Engineer: The target is 2-iminobutanoate/2-iminopropanoate deaminase, with this sequence: MKSILEVGNLKSNGHYAFATIHQNTVYVSGQFAINPETREKEFGPIEEETLQALKNVEMIVEAAGSKKEKILRMTLYISDIELWDKVDAVYTEFFGEHQPARTVVPTNELHFGFKIEIDAISYI

The starting minibinder is: GFVEEIPDPEDRAIVETFSREDLRELASYLEEYRIAFLSGEDSRAERRAANRARRFFMRALRRAGVDLSRATAVRLFNVVARAYRKAAAQ

Backbone model:
């Protein structure tokens, strides 16, 4: 098993990897709207948080030797069901013709006060 | 100071209710956190500094009589910490 512990200027600050890799499968930890260059938390409208979180997932799968079009599974945790339509619009534009298996889960409070957290599974 | 760098006026107004003593001590915690953040070499030290600053921030909210949900208060703390780093970079 391989682990990705650093991506851009981010280093894991807890008991987790950004991704693990086993038998050509990439398992991406939940991503928030954290800017990988500045390391700042980019709180904002749900559309902006969604896009940044999606870009962070893409960056991690690329670091693992995969790519956006090889993402098999997406799980999106949203802090409020009312966010669904705006999240879906950003997500649809991000993936275009690619349609990963998907679950969207309304939650309550997410870590740091973010509105969305996204994990993924991809293949190499 | 750093309070001026808080983008949202409502967020800024909340922090402006803190006593001078609490603002001074908060700045001290935020400086410790900023140093660990910019270092980027020890993620556990950064997390510990962030947690100390956040716990103080929560106490300052309570002393100011501010009634926020936990989620809103945690978000506000992170906004303030970012504002502090922005102010210190000038």
């Amino acid at each position: 098993m391989k682990s990705i512990l650093e991506v851009g200027n981010l280093k894991s600050n807890g008991h987790y990897a950004f991704a693990t890799i086993h038998q050509n499968t990439v398992y991406v930890s939940g991503q928030f709207a954290i800017n990988p260059e500045t390391r700042e938390k980019e709180f904002g409208p749900i559309e902006e948080e969604t896009l940044q979180a999606l870009k962070n997932v893409e960056m991690i799968v690329e670091a693992a030797g995969s790519k956006k079009e090889k993402i098999l599974r997406m799980t999106l945790y949203i802090s409020d069901i009312e966010l669904w339509d705006k999240v879906d619009a950003v997500y649809t534009e991000f993936f275009g013709e690619h349609q990963p298996a998907r679950t969207v889960v309304p939650t309550n409070e997410l870590h740091f006060g973010f509105k969305i957290e996204i994990d993924a599974i991809s293949y190499i | 100071g750093f309070v001026e760098e808080i983008p949202d006026p409502e967020d800024r107004a909340i922090v402006e209710t803190f006593s001078r003593e609490d603002l001074r001590e908060l700045a001290s915690y935020l400086e410790e956190y900023r140093i660990a953040f910019l270092s980027g070499e020890d993620s556990r030290a950064e997390r510990r500094a962030a947690n100390r600053a956040r716990r103080f921030f929560m106490r300052a909210l309570r002393r100011a009589g501010v009634d926020l949900s936990r989620a809103t208060a945690v978000r506000l703390f992170n906004v303030v910490a970012r504002a502090y780093r922005k102010a210190a970079a000038q």

Analyst: All structures and binding effects here are computed estimates that only experiments could confirm.

Engineer: What does F37Y, in the binder's second helix, do?

Analyst: It is predicted to destabilize the complex greatly. F37 rests against target R39 and E40, and its backbone hydrogen-bonds to R39. Tyrosine adds only a hydroxyl, which may be hard to accommodate here, but the variant has no reliable bound structure to show why.

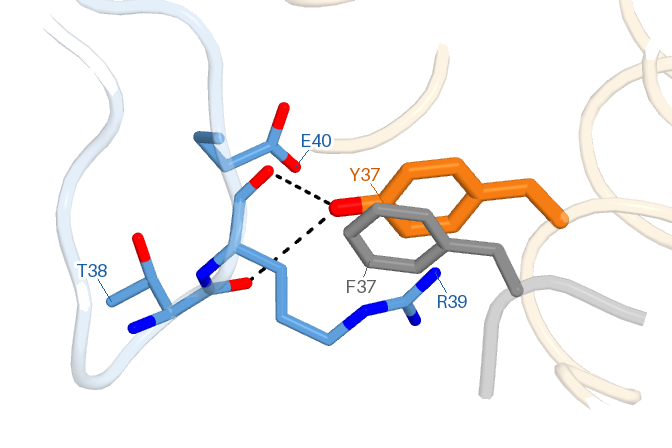
F37Y beside target T38, R39 and E40, with the old side chain gray, the new one orange and target residues blue. In every panel, a dashed line is a polar contact in that particular model; the description keeps to bonds found in a majority of the models.

Engineer: What about E46W in helix 3 together with R85Y in helix 4?

Analyst: The calculation strongly disfavors the pair and cannot place the binder with confidence. E46 forms a salt bridge with target R39, and R85 forms one with target E40. Neutral aromatics cannot keep either charge pair, a plausible cause, though the two effects cannot be separated.

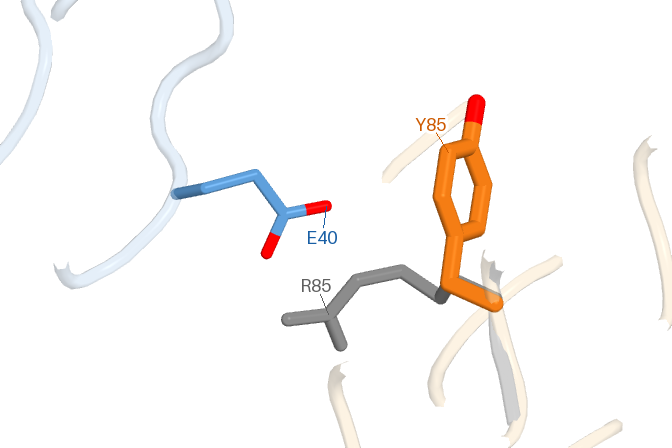
R85Y near target E40, with the variant laid onto the earlier design's pose.

Engineer: How does F37A fare?

Analyst: Predicted binding is sharply reduced, with no dependable pose. Alanine could still offer a backbone hydrogen bond, so the likely loss is the ring that lies against target R39 and E40.

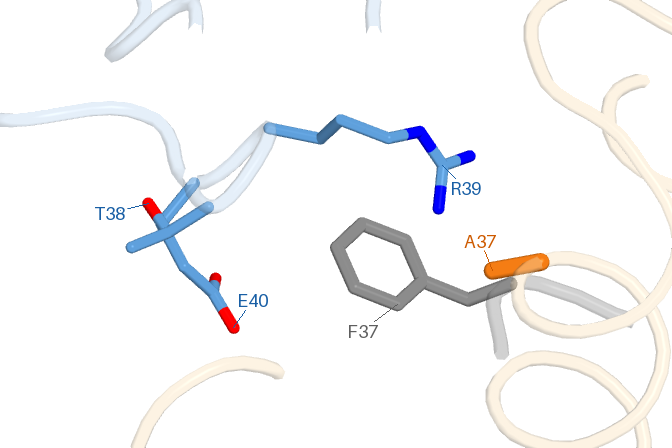
F37A near target T38, R39 and E40, superimposed on the earlier design's pose.

Engineer: And R85H by itself?

Analyst: That variant is predicted to bind far more weakly, and its placement is uncertain. Histidine is shorter than arginine and mostly neutral, so it probably cannot sustain the salt bridge to target E40.

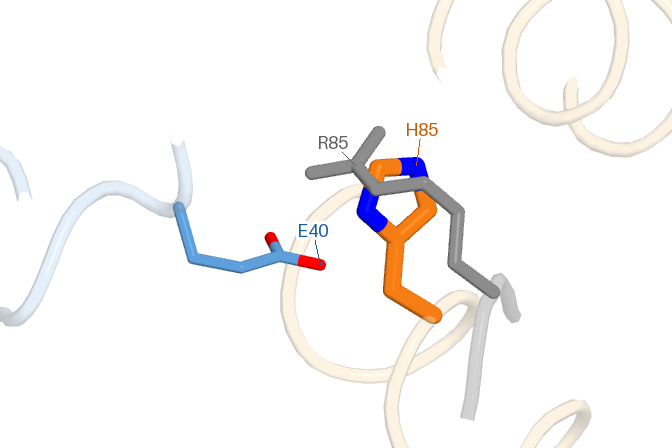
R85H beside target E40.

Engineer: What happens with F37W?

Analyst: Predicted binding is essentially unchanged. Tryptophan keeps the backbone hydrogen bond to target R39 and covers R39 and E40 as phenylalanine does. Since a larger ring fits, size alone seems not to explain the tyrosine result. The starting design remains the baseline.

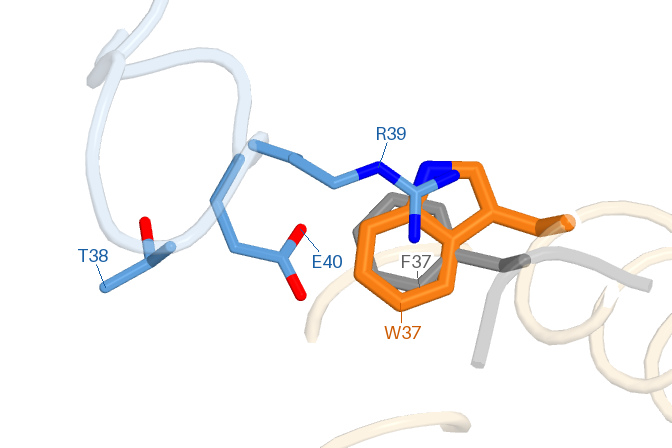
F37W with target T38, R39 and E40.

Engineer: What does S43P do in helix 3?

Analyst: It is predicted to stabilize the complex and joins the baseline. Serine touches only target N13, whereas proline lies along K11, S12 and N13 of that loop. Binder R44 also gains contact with target G14 and a hydrogen bond to its backbone, and binder R82 gains one to the backbone of target K41. Proline often suits the start of a helix, and its rigid ring may help seat this segment.

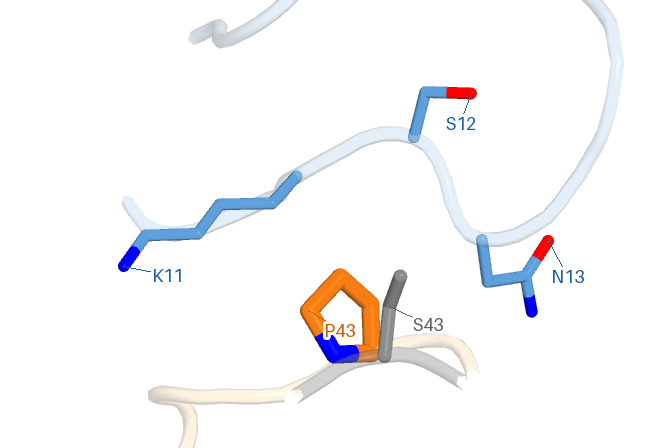
S43P beside target K11, S12 and N13.

Engineer: How about E41D, in the binder loop just before it, combined with E46K?

Analyst: Predicted binding is greatly reduced, and no trustworthy pose emerges. Binder E41 only grazes target K11, while E46 pairs with target R39. Lysine would turn that attraction into repulsion, making it the likelier cause, although neither substitution is isolated.

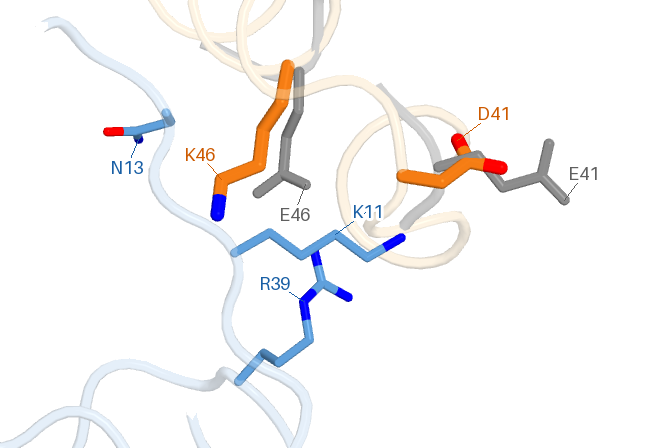
E41D and E46K near target K11, N13 and R39, laid onto the earlier design's pose.

Engineer: What is the effect of N78Y in helix 4?

Analyst: The variant is predicted to bind far more tightly and becomes the baseline. Asparagine contacts target K41 and F43 and hydrogen-bonds to the backbone of F112. Tyrosine gives up that bond but packs against all three. Two phenylalanines and the hydrocarbon stem of a lysine plausibly suit a broad ring better than a small amide.

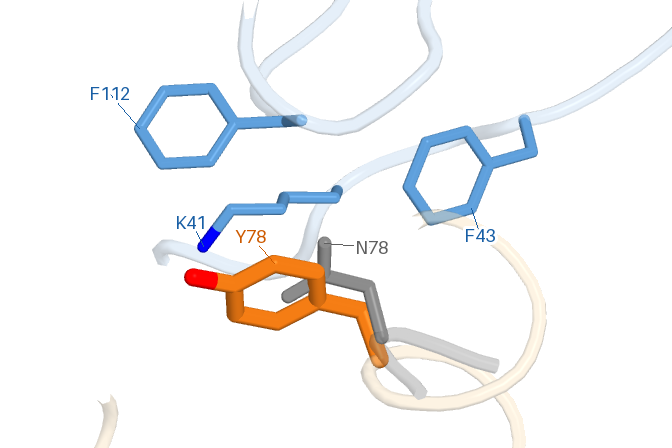
N78Y among target K41, F43 and F112.

Engineer: And T72D with V74S, on the same helix?

Analyst: The pair is favored by the calculation, and both are carried forward. Position 72 has no lasting target contact before or after, and serine touches target F112 as valine does. Binder R70 loses its packing and salt bridge with target E109, while the backbone of binder A71 gains a hydrogen bond to E109. The backbones of binder R75 and target F112 also bond. A smaller residue at 74 may let the helix settle differently, but either substitution could contribute.

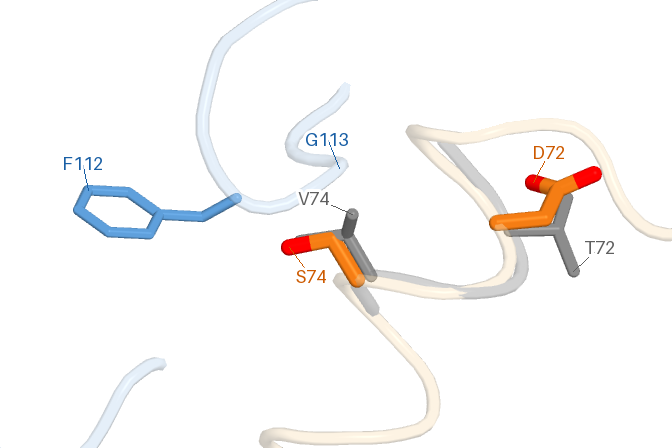
V74S and T72D with target F112 and G113.

Engineer: What does Y78N do in this baseline?

Analyst: Predicted binding is reduced, so tyrosine stays. Asparagine still touches target K41 and F43 and adds a hydrogen bond to K41, but it loses the contact with F112. The polar bond apparently cannot replace the ring's packing.

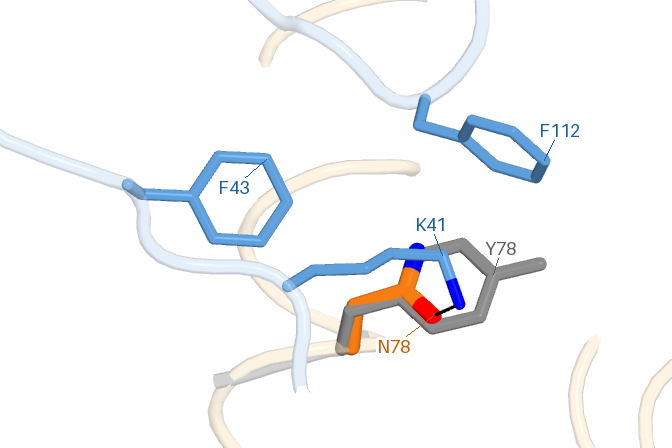
Y78N among target K41, F43 and F112.

Engineer: What about R75K, one helical turn away?

Analyst: Predicted binding is about the same, and the baseline keeps arginine. Lysine preserves the packing against target F43 and the backbone bond to F112, suggesting that either long stem serves. Its charge comes near the similarly positive target K115 without an evident net cost.

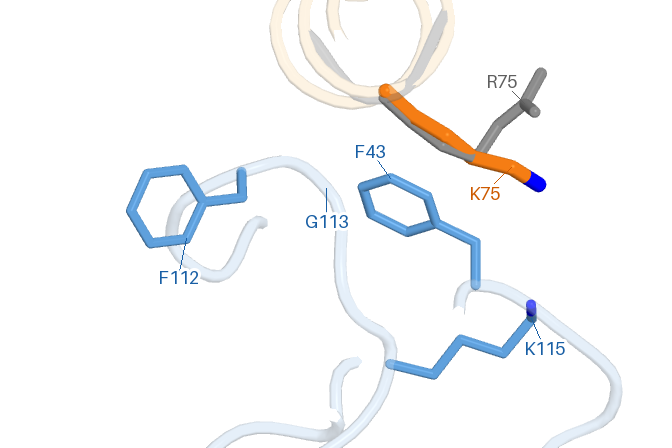
R75K with target F43, F112, G113 and K115.

Engineer: How do F37V and R75E fare together?

Analyst: They are strongly disfavored by the calculation. Valine keeps the backbone bond to target R39 but loses the packing against R39 and E40. Glutamate retains the contacts of position 75 with target F43 and F112. Elsewhere, binder G40 loses its backbone bond to target K11, and binder V79 leaves target F43. The missing ring echoes F37A, though the charge reversal may also matter.

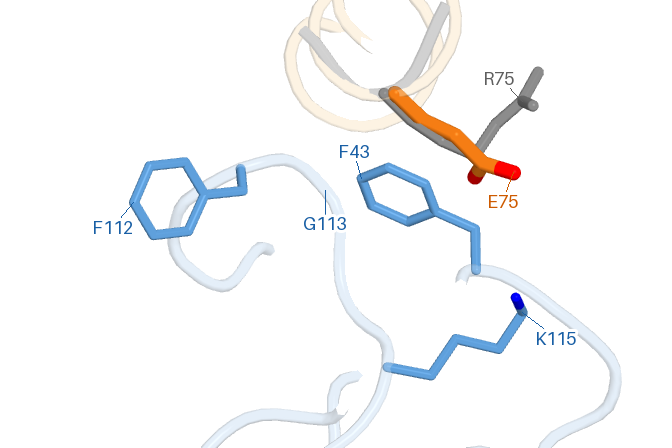
R75E with target F43, F112, G113 and K115.

Engineer: What happens with R85Q?

Analyst: It is predicted to destabilize the complex. The salt bridge to target E40 gives way to a glancing contact, and binder V79 again loses target F43. Glutamine is polar but neutral, so this result, like the histidine one, suggests a need for arginine's charge and reach.

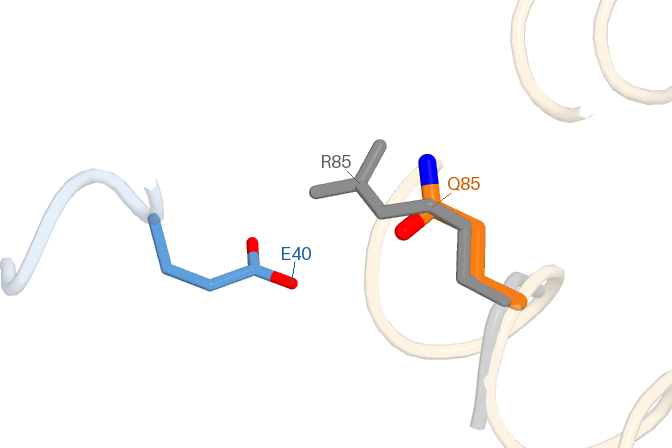
R85Q beside target E40.

Engineer: And R44S in helix 3 with R75I?

Analyst: This variant is predicted to bind more weakly. R44 lies against target N13 and G14 and bonds to the G14 backbone, whereas serine makes no consistent contact. Isoleucine touches target F43 and G113 but lacks the backbone bond to F112. Binder R70 regains its salt bridge to target E109, while binder A71 loses its bond there and V79 loses target F43. Either substitution could account for the decline.

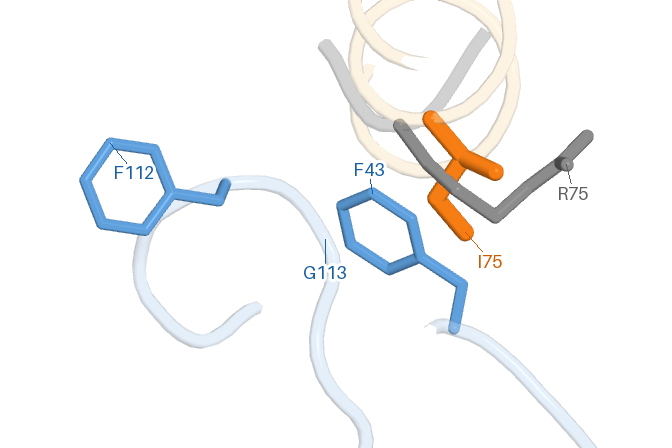
R75I with target F43, F112 and G113.

Engineer: What do P43G and S74V do together?

Analyst: Predicted binding is reduced. Glycine only brushes target N13, where proline spans K11 to N13, and the binder also loses the G40 bond to target K11 and the R44 contact with N13. Glycine's flexibility and missing side chain may loosen this region. Valine still touches target F112, but at target E109 the contacts of binder R70 return in place of the A71 bond. With both regions changing, neither substitution alone can be blamed.

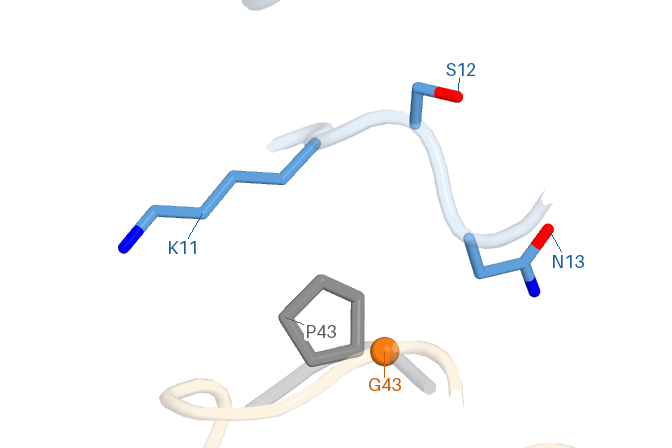
P43G beside target K11, S12 and N13.

Engineer: How about E46D with Y78Q?

Analyst: The calculation disfavors them heavily. Aspartate keeps the negative charge but, one carbon shorter, hardly reaches target R39, and the salt bridge disappears. Glutamine contacts target K41 and F43 but misses F112. Binder R44 also loses target N13, and binder V79 loses target F43. Shorter reach and the absent ring may both contribute.

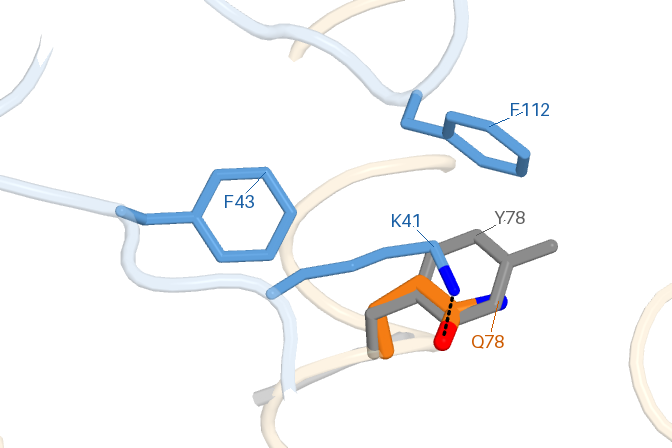
Y78Q among target K41, F43 and F112.

Engineer: What is the outcome for F37I with Y78E?

Analyst: The variant is predicted to bind much more weakly. Isoleucine, like valine, keeps only the backbone bond to target R39, so hydrophobicity alone seems not to reproduce the ring's packing. Glutamate still touches target K41 and F43 and gains a salt bridge to K41, but loses F112, while binder V79 parts from F43. The new charge pair apparently cannot offset the combined losses.

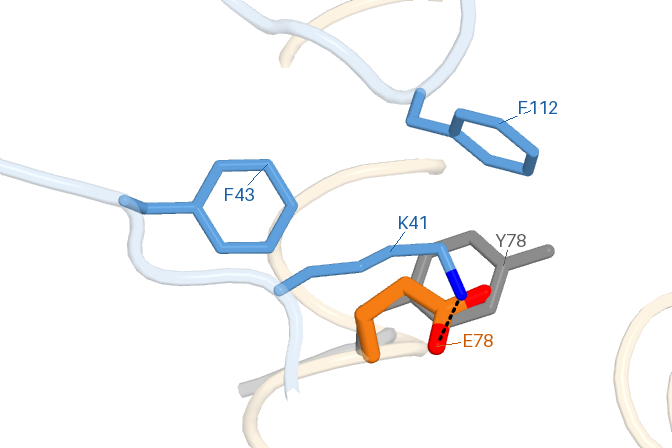
Y78E among target K41, F43 and F112.

Engineer: What does R75W do?

Analyst: It is predicted to destabilize the complex severely. Arginine lies against target F43 while its backbone bonds to F112. A bulky, rigid indole may not fit where flexible arginine and lysine do, but without a credible pose that remains an inference.

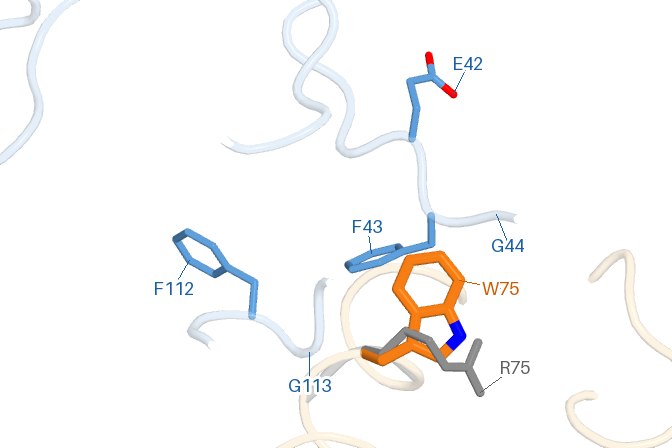
R75W near target E42, F43, G44, F112 and G113, laid onto the earlier design's pose.

Engineer: Which design is best overall?

Analyst: The baseline carrying S43P, T72D, V74S and N78Y. It is predicted to bind far more tightly than the start, and its interface is modelled with confidence. Its sequence is: GFVEEIPDPEDRAIVETFSREDLRELASYLEEYRIAFLSGEDPRAERRAANRARRFFMRALRRAGVDLSRADASRLFYVVARAYRKAAAQ

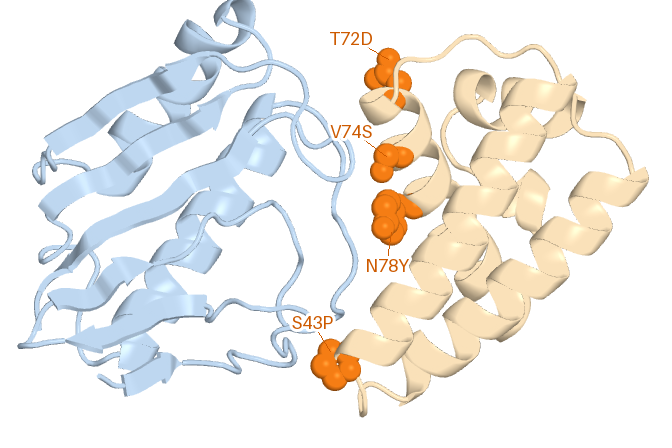
The whole final complex, with the target pale blue, the binder pale orange and side chains that differ from the start as orange spheres.

Engineer: So what does this target want from a binder?

Analyst: The predictions favor rings laid against its loops. On the binder, that means tyrosine at 78 to span target K41, F43 and F112, phenylalanine or tryptophan at 37 against target R39 and E40, and proline at 43 along target K11 to N13.

They also favor long charged side chains: arginine at 85 for target E40 and, judging only from paired substitutions, glutamate at 46 for target R39 and arginine at 44 for target N13 and G14. Binder position 75 accepts arginine or lysine beside target F43. Binder D72 and S74 are favored as a pair, accompanied by backbone hydrogen bonds from their neighbours to target E109 and F112.

The calculations argue against tyrosine or alanine at 37, tryptophan at 75, asparagine at 78, and histidine or glutamine at 85. Less directly, the combined variants warn against branched aliphatics at 37, glycine at 43, shortening or reversing the charged side chain at 46, and glutamine or glutamate at 78.